Mutating an antibody Fv against a Burkholderiales cupredoxin domain-containing protein

Our target was a cupredoxin domain-containing protein from Burkholderiales: MKSLQRRRFIQQGIACATGALFAAAGSTALAAESATYALTIHDDKFEPETLQVPAGKRVKIAITNARKSPSEFESAELSREKIVPAGLTLDLWIGPLKPGKYAFFDDFNPAVKGWIEVTAKGQ

Our starting binder was this antibody Fv: VH: QVQLVQSGAEVKKPGASVKVSCKASGFTLTKGGAHWVRQAPGQRLEWMGWIIFLTGVPIYDAKFQGRVTITRDTSASTAYMELSSLRSEDTAVYYCARLDKDTWEFTVWGQGTLVTVSS VL: DIVMTQSPDSLAVSLGERATINCKSSQSLYLPKFGKDLLAWYQQKPGQPPKLLIYWASTRFSGVPDRFSGSGSGTDFTLTISSLQAEDVAVYYCKQGYDGETFGGGTKVEIK

A model of the two together, with the target as the first chain:
Amino acid sequence: MKSLQRRRFIQQGIACATGALFAAAGSTALAAESATYALTIHDDKFEPETLQVPAGKRVKIAITNARKSPSEFESAELSREKIVPAGLTLDLWIGPLKPGKYAFFDDFNPAVKGWIEVTAKGQ
Amino acid sequence: QVQLVQSGAEVKKPGASVKVSCKASGFTLTKGGAHWVRQAPGQRLEWMGWIIFLTGVPIYDAKFQGRVTITRDTSASTAYMELSSLRSEDTAVYYCARLDKDTWEFTVWGQGTLVTVSS
Amino acid sequence: DIVMTQSPDSLAVSLGERATINCKSSQSLYLPKFGKDLLAWYQQKPGQPPKLLIYWASTRFSGVPDRFSGSGSGTDFTLTISSLQAEDVAVYYCKQGYDGETFGGGTKVEIK
Repeated sequence: MKSLQRRRFIQQGIACATGALFAAAGSTALAAESATYALTIHDDKFEPETLQVPAGKRVKIAITNARKSPSEFESAELSREKIVPAGLTLDLWIGPLKPGKYAFFDDFNPAVKGWIEVTAKGQ
Repeated sequence: QVQLVQSGAEVKKPGASVKVSCKASGFTLTKGGAHWVRQAPGQRLEWMGWIIFLTGVPIYDAKFQGRVTITRDTSASTAYMELSSLRSEDTAVYYCARLDKDTWEFTVWGQGTLVTVSS
Repeated sequence: DIVMTQSPDSLAVSLGERATINCKSSQSLYLPKFGKDLLAWYQQKPGQPPKLLIYWASTRFSGVPDRFSGSGSGTDFTLTISSLQAEDVAVYYCKQGYDGETFGGGTKVEIK
């Protein structure tokens, strides 16, 4: 009787916690899609010039080329090279990274530079 | 299935404006955007511009800068193109289209919207 | 601005024969970092939007019959239909994607 009541209470608690975890997972899935980190390539700048991301996890950057000709996200520090044609948004995965500031530039327009700033607190 | 469905044909007088809608279904435009291309009768296709769906920022071809306004409604998965100060040479079929990430080409097109500008 | 010039404006070809369409760009469409030309071919039938046939000058899009082939590089490109079929009657456009999006003037293909 006591173990059966405890087991039913634990199952109800697990179901509520599972329901809460499912709701949190559902909210996390929606937030992940809407919270994708955005980066736009312009003729004269990246927008934002410094992109804030959390340390210790992989993050997805949606890179959009708003120019009329091809451009590139290039970073030796991130070991990433991604050609981005005009008129498209492409996904770039980075990390997990330690806290720090990581440079990148547009190799089609090398004066145009930006930074990934990685913080220990999740964003 | 990916579809782009446009609003119906329009008849306008010179000097008026037209606003054409383009609704996406089957996939989300938030991973890219919508491009607008027009074709006057017997003429080549002309790219007009596009909108970055995530940010709402439009990019226009210089020929249409100042007369075209491209907008979007993310909750409706819909893009809009508005052309102002219409002239008879704006008579065309207006298409929305999506660039494909694997080919870098227009693989999904709306059915087109005929806009007729006449006195 | 990149100018795209197609020739001929129209072409009449017997069923089963070869059709050849030329496209010239005012500048090179070759992207060295990618190793491809940003040139595409589209087919358009009356009352329909264009359909992609060839991208990156010579790559056939999924579902396009193998009688369609693209060739050329830099500024000179060719679309070839090796054995014309009745359903190939259409207008064909080249398009550059190197700087903006520019379509050629089109080539109308008819059965002789």

The site centered on target residues 64 to 72 and 83 to 91, along with D107 and F108. The heavy chain, VH, covered T64, G87 and L88, while the light chain, VL, met K68, P70 and F108. Numbering runs sequentially along each chain, and binder residues are always identified as VH or VL. No affinity experiment supports what follows, since structures and outcomes alike were computed.

1. Consider first E to G at position 101 of VL, a CDR-L3 glutamate with no lasting contact with the target. Relative to the starting design, predicted affinity was essentially neither raised nor lowered. Glycine found no partner either, so the charge there seemed to matter little. The starting design remained the running best.

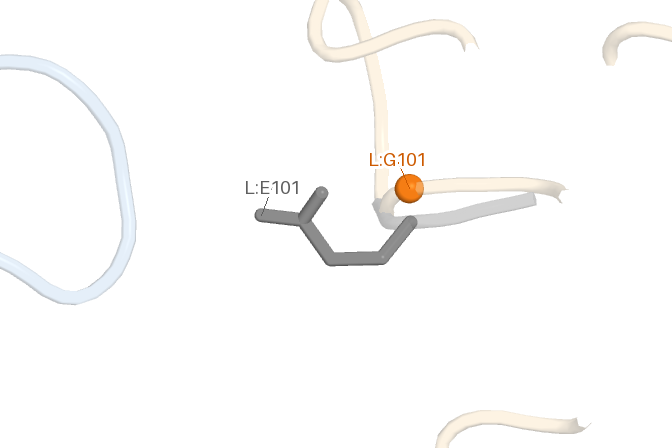
E to G at VL position 101, with the old side chain gray and the new orange; target residues, blue in the close-ups, are too distant to appear here. Here and below, any dashes link polar atoms that lie close in one sampled model; some don't hold up in repeat predictions, and the text doesn't count them.

2. This mutant paired I to Y at position 52 of VH with D to E at position 99 of VL. The isoleucine had rested on T64, and the aspartate had grazed K68 and S69. The predicted effect on binding was detrimental. Tyrosine lay against T40 and T64, hydrogen bonding to the latter, and glutamate leaned on K68. These added contacts did not explain the loss, and both mutations were dropped.

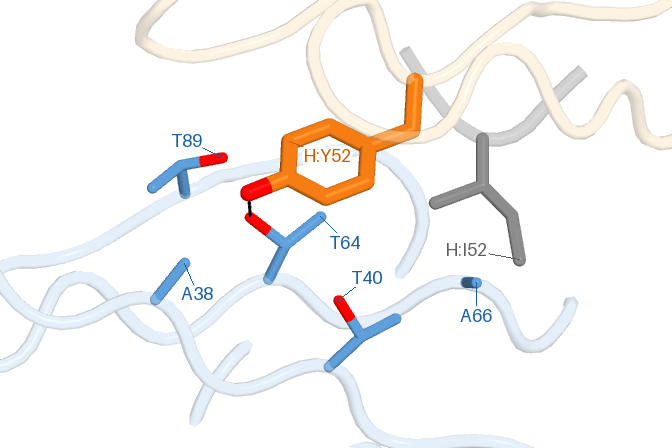
I to Y at VH position 52, beside target T40, T64 and A66.

3. Next came G to Q at position 32 of VH, in CDR-H1, and G to S at position 97 of VL. The first glycine had brushed T89, while the second had no steady partner. This mutant showed improved predicted binding and became the running best. Glutamine hydrogen bonded to the T89 backbone, serine stayed clear of the target, and the VL Y98 backbone gained a hydrogen bond to S69. Glutamine's reach offered a plausible reason, although neither mutation was tested alone.

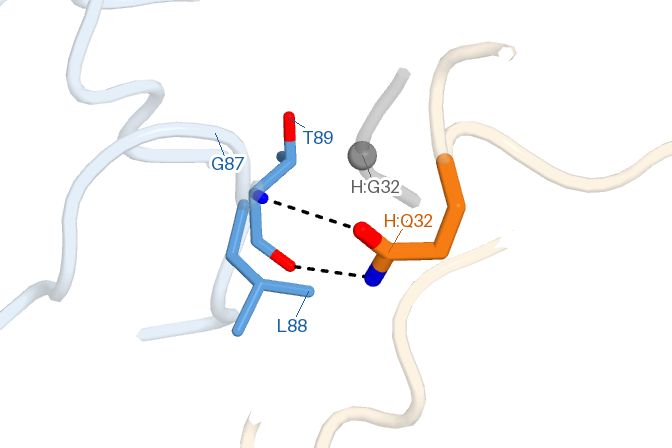
G to Q at VH position 32, beside target G87, L88 and T89.

4. Back at position 101 of VL, the mutation was E to M, again replacing a glutamate without stable contacts. It left the modelled hold on the target tighter, and was carried forward. Methionine only skimmed A86, and the bond from VL Y98 to S69 disappeared. Because removing the charge with glycine had been neutral, the benefit perhaps came from placing a nonpolar side chain near A86.

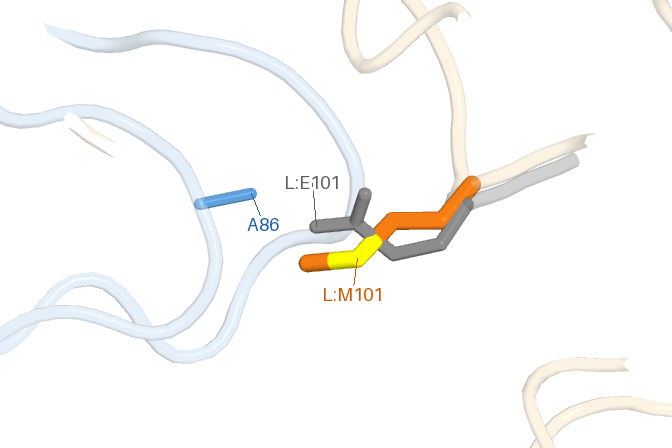
E to M at VL position 101, beside target A86.

5. Then we had W to A at position 50 of VH and G to Y at position 100 of VL. The CDR-H2 tryptophan had covered T64 and G87, and the glycine had hydrogen bonded to K68, backbone to backbone. The computed verdict was greatly reduced binding. Alanine lost touch with the target and the pose shifted, although tyrosine kept the backbone bond and VL K33 gained salt bridges. Losing the broad ring over G87, which has no side chain to fill the gap, was a likely cost.

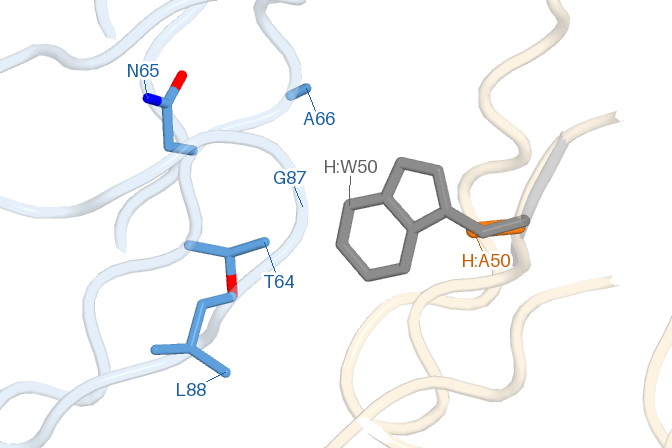
W to A at VH position 50, beside target T64, G87 and L88.

6. Consider L to H at position 99 and W to Y at position 104 of VH, with F to V at position 34 of VL. The leucine had sat on G87 and L88, the tryptophan on I83 and P85, and the phenylalanine on I83. Relative to the running best, predicted affinity was sharply lowered. All the replacements still touched this patch, but histidine missed G87, and VH H35 lost its grip there too. A polar ring may have suited this nonpolar surface poorly, though its share of the loss was not isolated.

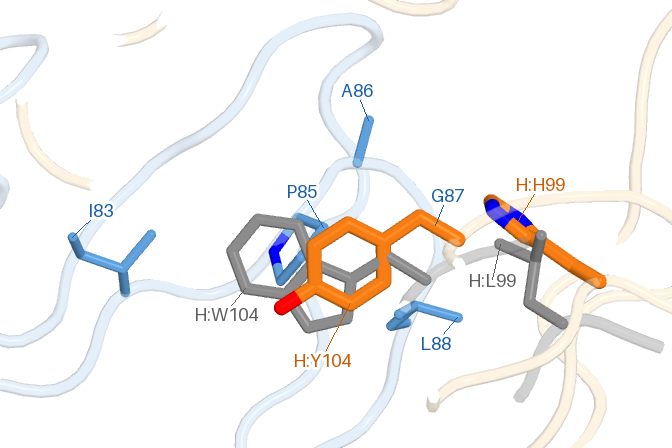
L to H at VH position 99 and W to Y at VH position 104, beside target I83, P85, G87 and L88.

7. This mutant combined Q to N at position 32 of VH with S to G at position 97 and D to N at position 99 of VL. The glutamine had bonded to the T89 backbone, the serine had no regular contact, and the aspartate had grazed K68 and S69. The effect on modelled binding was detrimental. VH N32 lost the bond, while the VL positions behaved as before. The shorter amide probably reached T89 less readily.

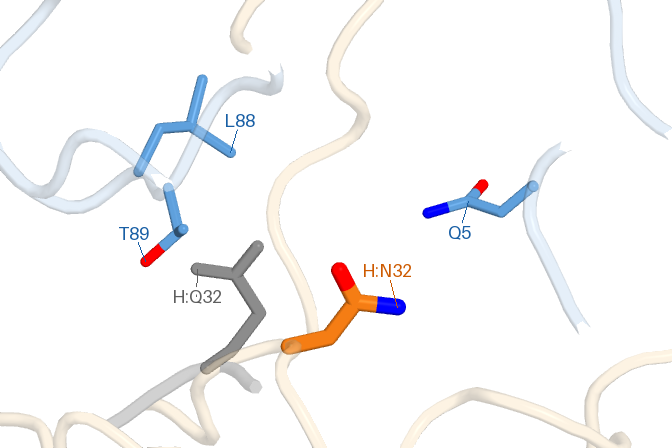
Q to N at VH position 32, beside target Q5, L88 and T89.

8. Here VH received K to Y at position 31, Q to N at position 32 and K to E at position 101. VH K31 had formed a salt bridge with D91 and a backbone hydrogen bond to T89, but sat near the like-charged K60. VH Q32 had bonded to T89, and VH K101 had brushed L88 and L90. The mutant showed roughly unchanged predicted binding, so the running best stood. Tyrosine hydrogen bonded to K60, asparagine did reach the T89 backbone this time, and glutamate rested on L90. Relief from repulsion may have balanced the lost salt bridge.

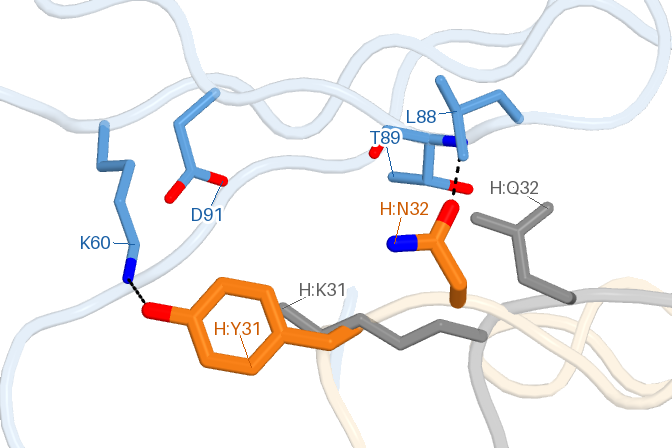
K to Y at VH position 31 and Q to N at VH position 32, beside target K60, T89 and D91.

9. T to V at position 55 of VH and D to N at position 37 of VL changed residues with no persistent target contacts. Together they left the predicted hold looser than that of the running best. Valine just reached T40 and asparagine stayed away, so the contacts offered no explanation.

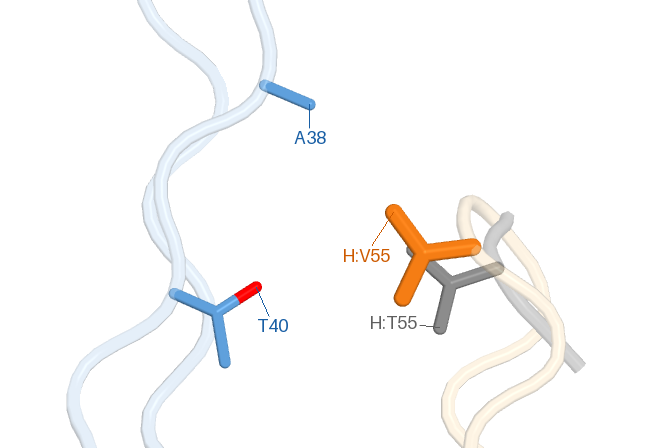
T to V at VH position 55, beside target A38 and T40.

10. K to W at position 101 of VH came alone, replacing the CDR-H3 lysine that had lightly touched L88 and L90. The predicted verdict was reduced binding. Tryptophan lay against K2, near the start of the target chain. Despite nonpolar neighbors, the bulky ring apparently did not settle beside those leucines.

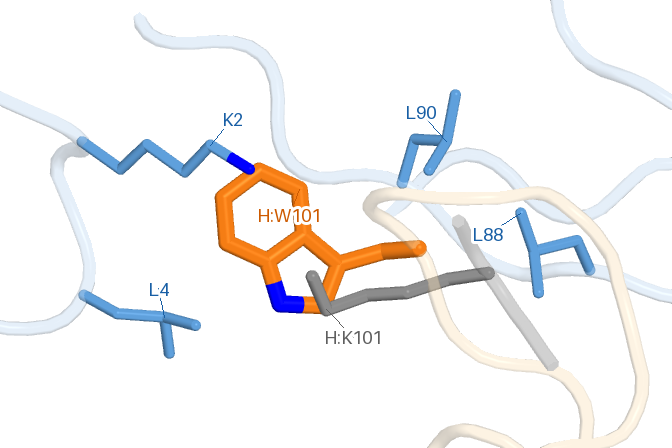
K to W at VH position 101, beside target K2, L4, L88 and L90.

11. Consider L to R at position 38 of VL, a CDR-L1 leucine in glancing contact with P70. Against the running best, computed affinity was lowered by a wide margin. Arginine found no stable partner, VL L31 came off F108, and the VH Y60 backbone lost its hydrogen bond to K68. The leucine probably supported the surrounding interface in a way that a long, charged side chain could not.

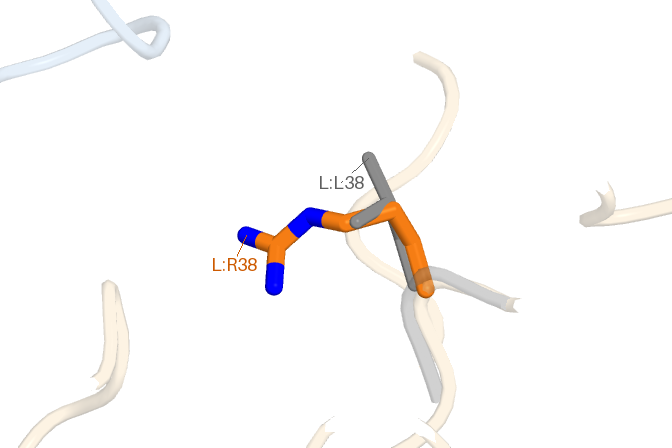
L to R at VL position 38, with no target residue near enough to draw.

12. Within VH, we next had L to N at position 54, I to V at position 59 and L to F at position 99. The old residues had, respectively, grazed A38, rested on A66, and covered G87 and L88. The predicted effect on binding was strongly detrimental. Yet all those contacts survived, and valine added K68, leaving the loss unexplained. One possibility was that VH position 99 needed leucine's shape, since both rings tried there accompanied large losses.

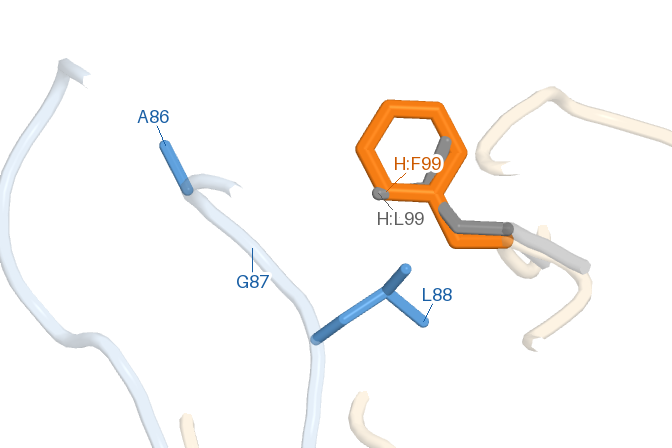
L to F at VH position 99, beside target A86, G87 and L88.

13. This mutant carried W to E at position 50 and I to L at position 52 of VH, plus G to N at position 100 of VL. The tryptophan had lain over T64 and G87, the isoleucine had touched T64, and the glycine had bonded to the K68 backbone. It showed reduced binding in the model. Leucine met T64 and A66 and asparagine kept the backbone bond, but glutamate hardly reached G87, and VH H35 let go of it. Uncovering G87 again looked costly.

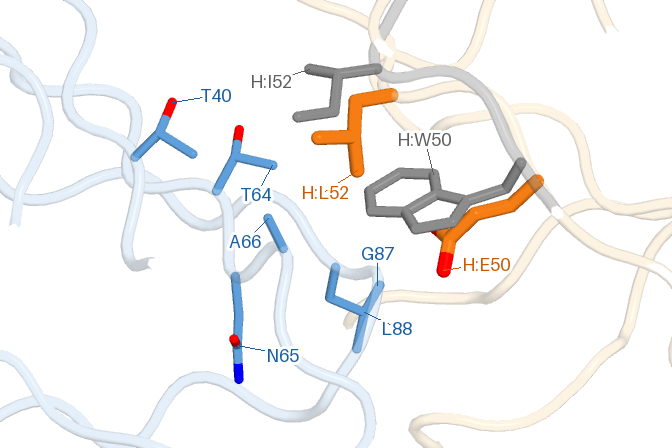
W to E at VH position 50 and I to L at VH position 52, beside target T64, A66 and G87.

14. K to S at position 31 and D to R at position 100 of VH arrived with G to D at position 100 of VL. The lysine had engaged D91 and T89, the aspartate had skimmed L88, and the glycine had bonded to K68. These mutations left the expected hold on the target looser. Serine made no lasting contact, arginine still only skimmed L88, and the new aspartate kept the K68 bond. Giving up the contacts at VH position 31 may have hurt, even though VH K101 took over the salt bridge to D91.

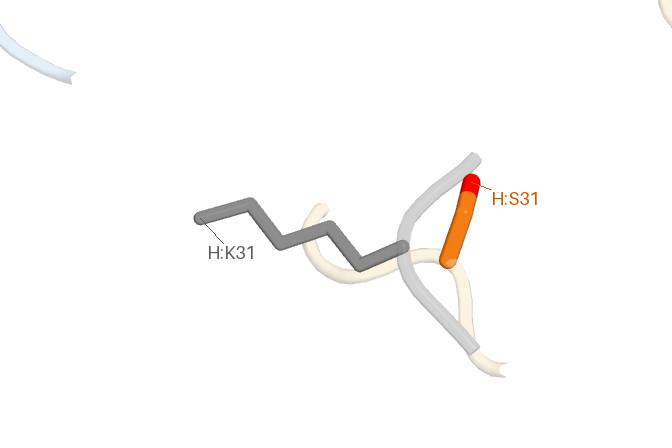
K to S at VH position 31, with no target residue near enough to draw.

15. Then came L to F at position 29 and K to Y at position 31 of VH, with D to L at position 99 of VL. The leucine had no steady partner, the lysine had engaged D91 and T89 close to K60, and the aspartate had brushed K68 and S69. The computed verdict was improved binding, making this the running best. Tyrosine spread over T36, A38, A62 and T89, VL L99 leaned on K68, and phenylalanine stayed off the target. Those small target side chains plausibly made a good bed for a ring. Tyrosine had sat differently in mutant 8, however, so its companions probably mattered.

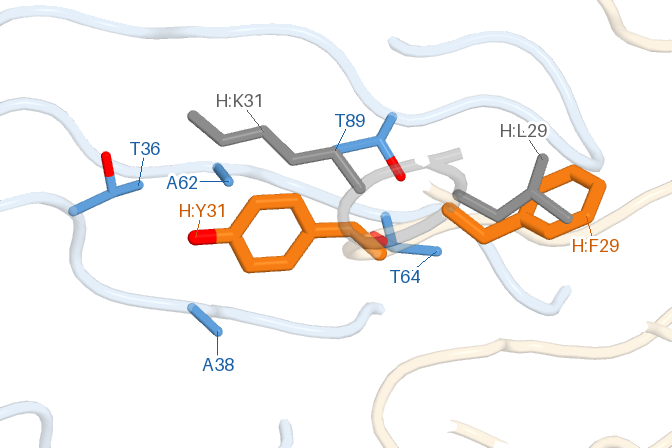
K to Y at VH position 31 and L to F at VH position 29, with target T36, A38, A62 and T89.

16. Consider Y to K at position 31 and Q to N at position 32 of VH. The tyrosine had covered that bed of small residues, and the glutamine had touched L88 while bonding to T89. Relative to the running best, predicted affinity was lowered. Lysine regained D91 but again sat near K60, and asparagine scarcely reached T89. This suggested that the tyrosine and glutamine together were worth more than the restored salt bridge.

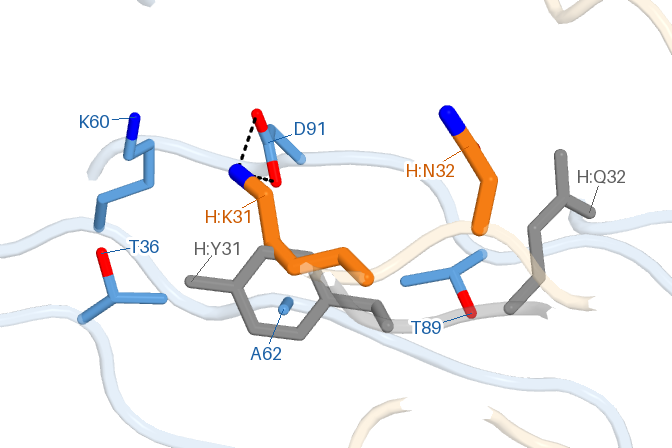
Y to K at VH position 31 and Q to N at VH position 32, beside target K60, T89 and D91.

17. This mutant joined K to S at position 101 of VH with L to I at position 38 of VL. In the running best, the lysine lay on L90 and formed a salt bridge with D91, while the leucine grazed P70. The effect on predicted binding was detrimental. Serine made only faint contacts with L88, T89 and L90, and isoleucine lost P70. Serine was presumably too short and lacked the charge to replace lysine, but VL position 38 had already appeared sensitive, so either mutation could have contributed.

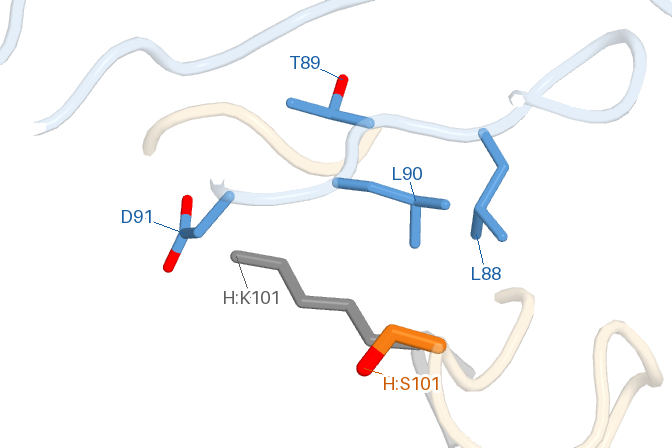
K to S at VH position 101, beside target L88, T89, L90 and D91.

The overall best was mutant 15, predicted to bind far better than the start. It carried F29, Y31 and Q32 in VH, and S97, L99 and M101 in VL: VH: QVQLVQSGAEVKKPGASVKVSCKASGFTFTYQGAHWVRQAPGQRLEWMGWIIFLTGVPIYDAKFQGRVTITRDTSASTAYMELSSLRSEDTAVYYCARLDKDTWEFTVWGQGTLVTVSS VL: DIVMTQSPDSLAVSLGERATINCKSSQSLYLPKFGKDLLAWYQQKPGQPPKLLIYWASTRFSGVPDRFSGSGSGTDFTLTISSLQAEDVAVYYCKQSYLGMTFGGGTKVEIK

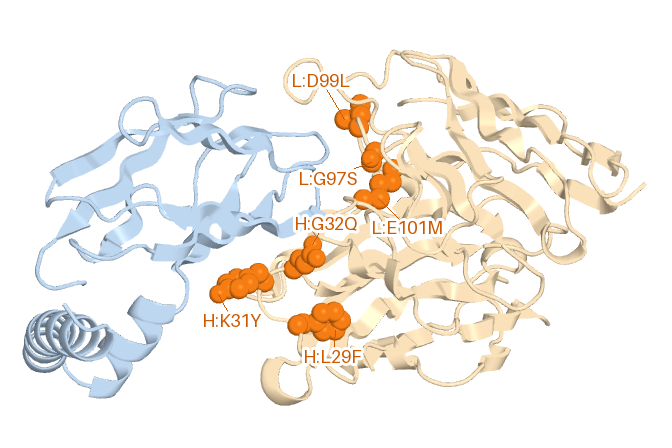
The whole final complex, with the target pale blue, the binder pale orange and the side chains that differ from the start as orange spheres.

So what did this target want from a binder? The predictions favored close, largely nonpolar cover around G87. VH W50 and VH L99 supplied it, with VH H35 hydrogen bonding to the G87 backbone. On the flanks, aromatic VH W104 and VL F34 met I83, and VH I52 met T64. Along the target's strands, the favored combination was an aromatic ring at VH position 31, glutamine at VH position 32 to reach the T89 backbone, and lysine at VH position 101 beside L90 and D91.

In VL, the predictions favored leucine at position 99 against target K68, glycine at position 100 bonding to its backbone, and methionine at position 101 near target A86. VL L31 and VL K33, never varied, held the edge around F108.

They disfavored mutants with a small or charged residue at VH position 50, a ring at VH position 99, tryptophan at VH position 101, or a replacement for VL L38. Many of those lessons came from combined mutations and remained inferences. Extra contacts and salt bridges were no guarantee of better predicted binding, particularly when the cover over G87 was lost.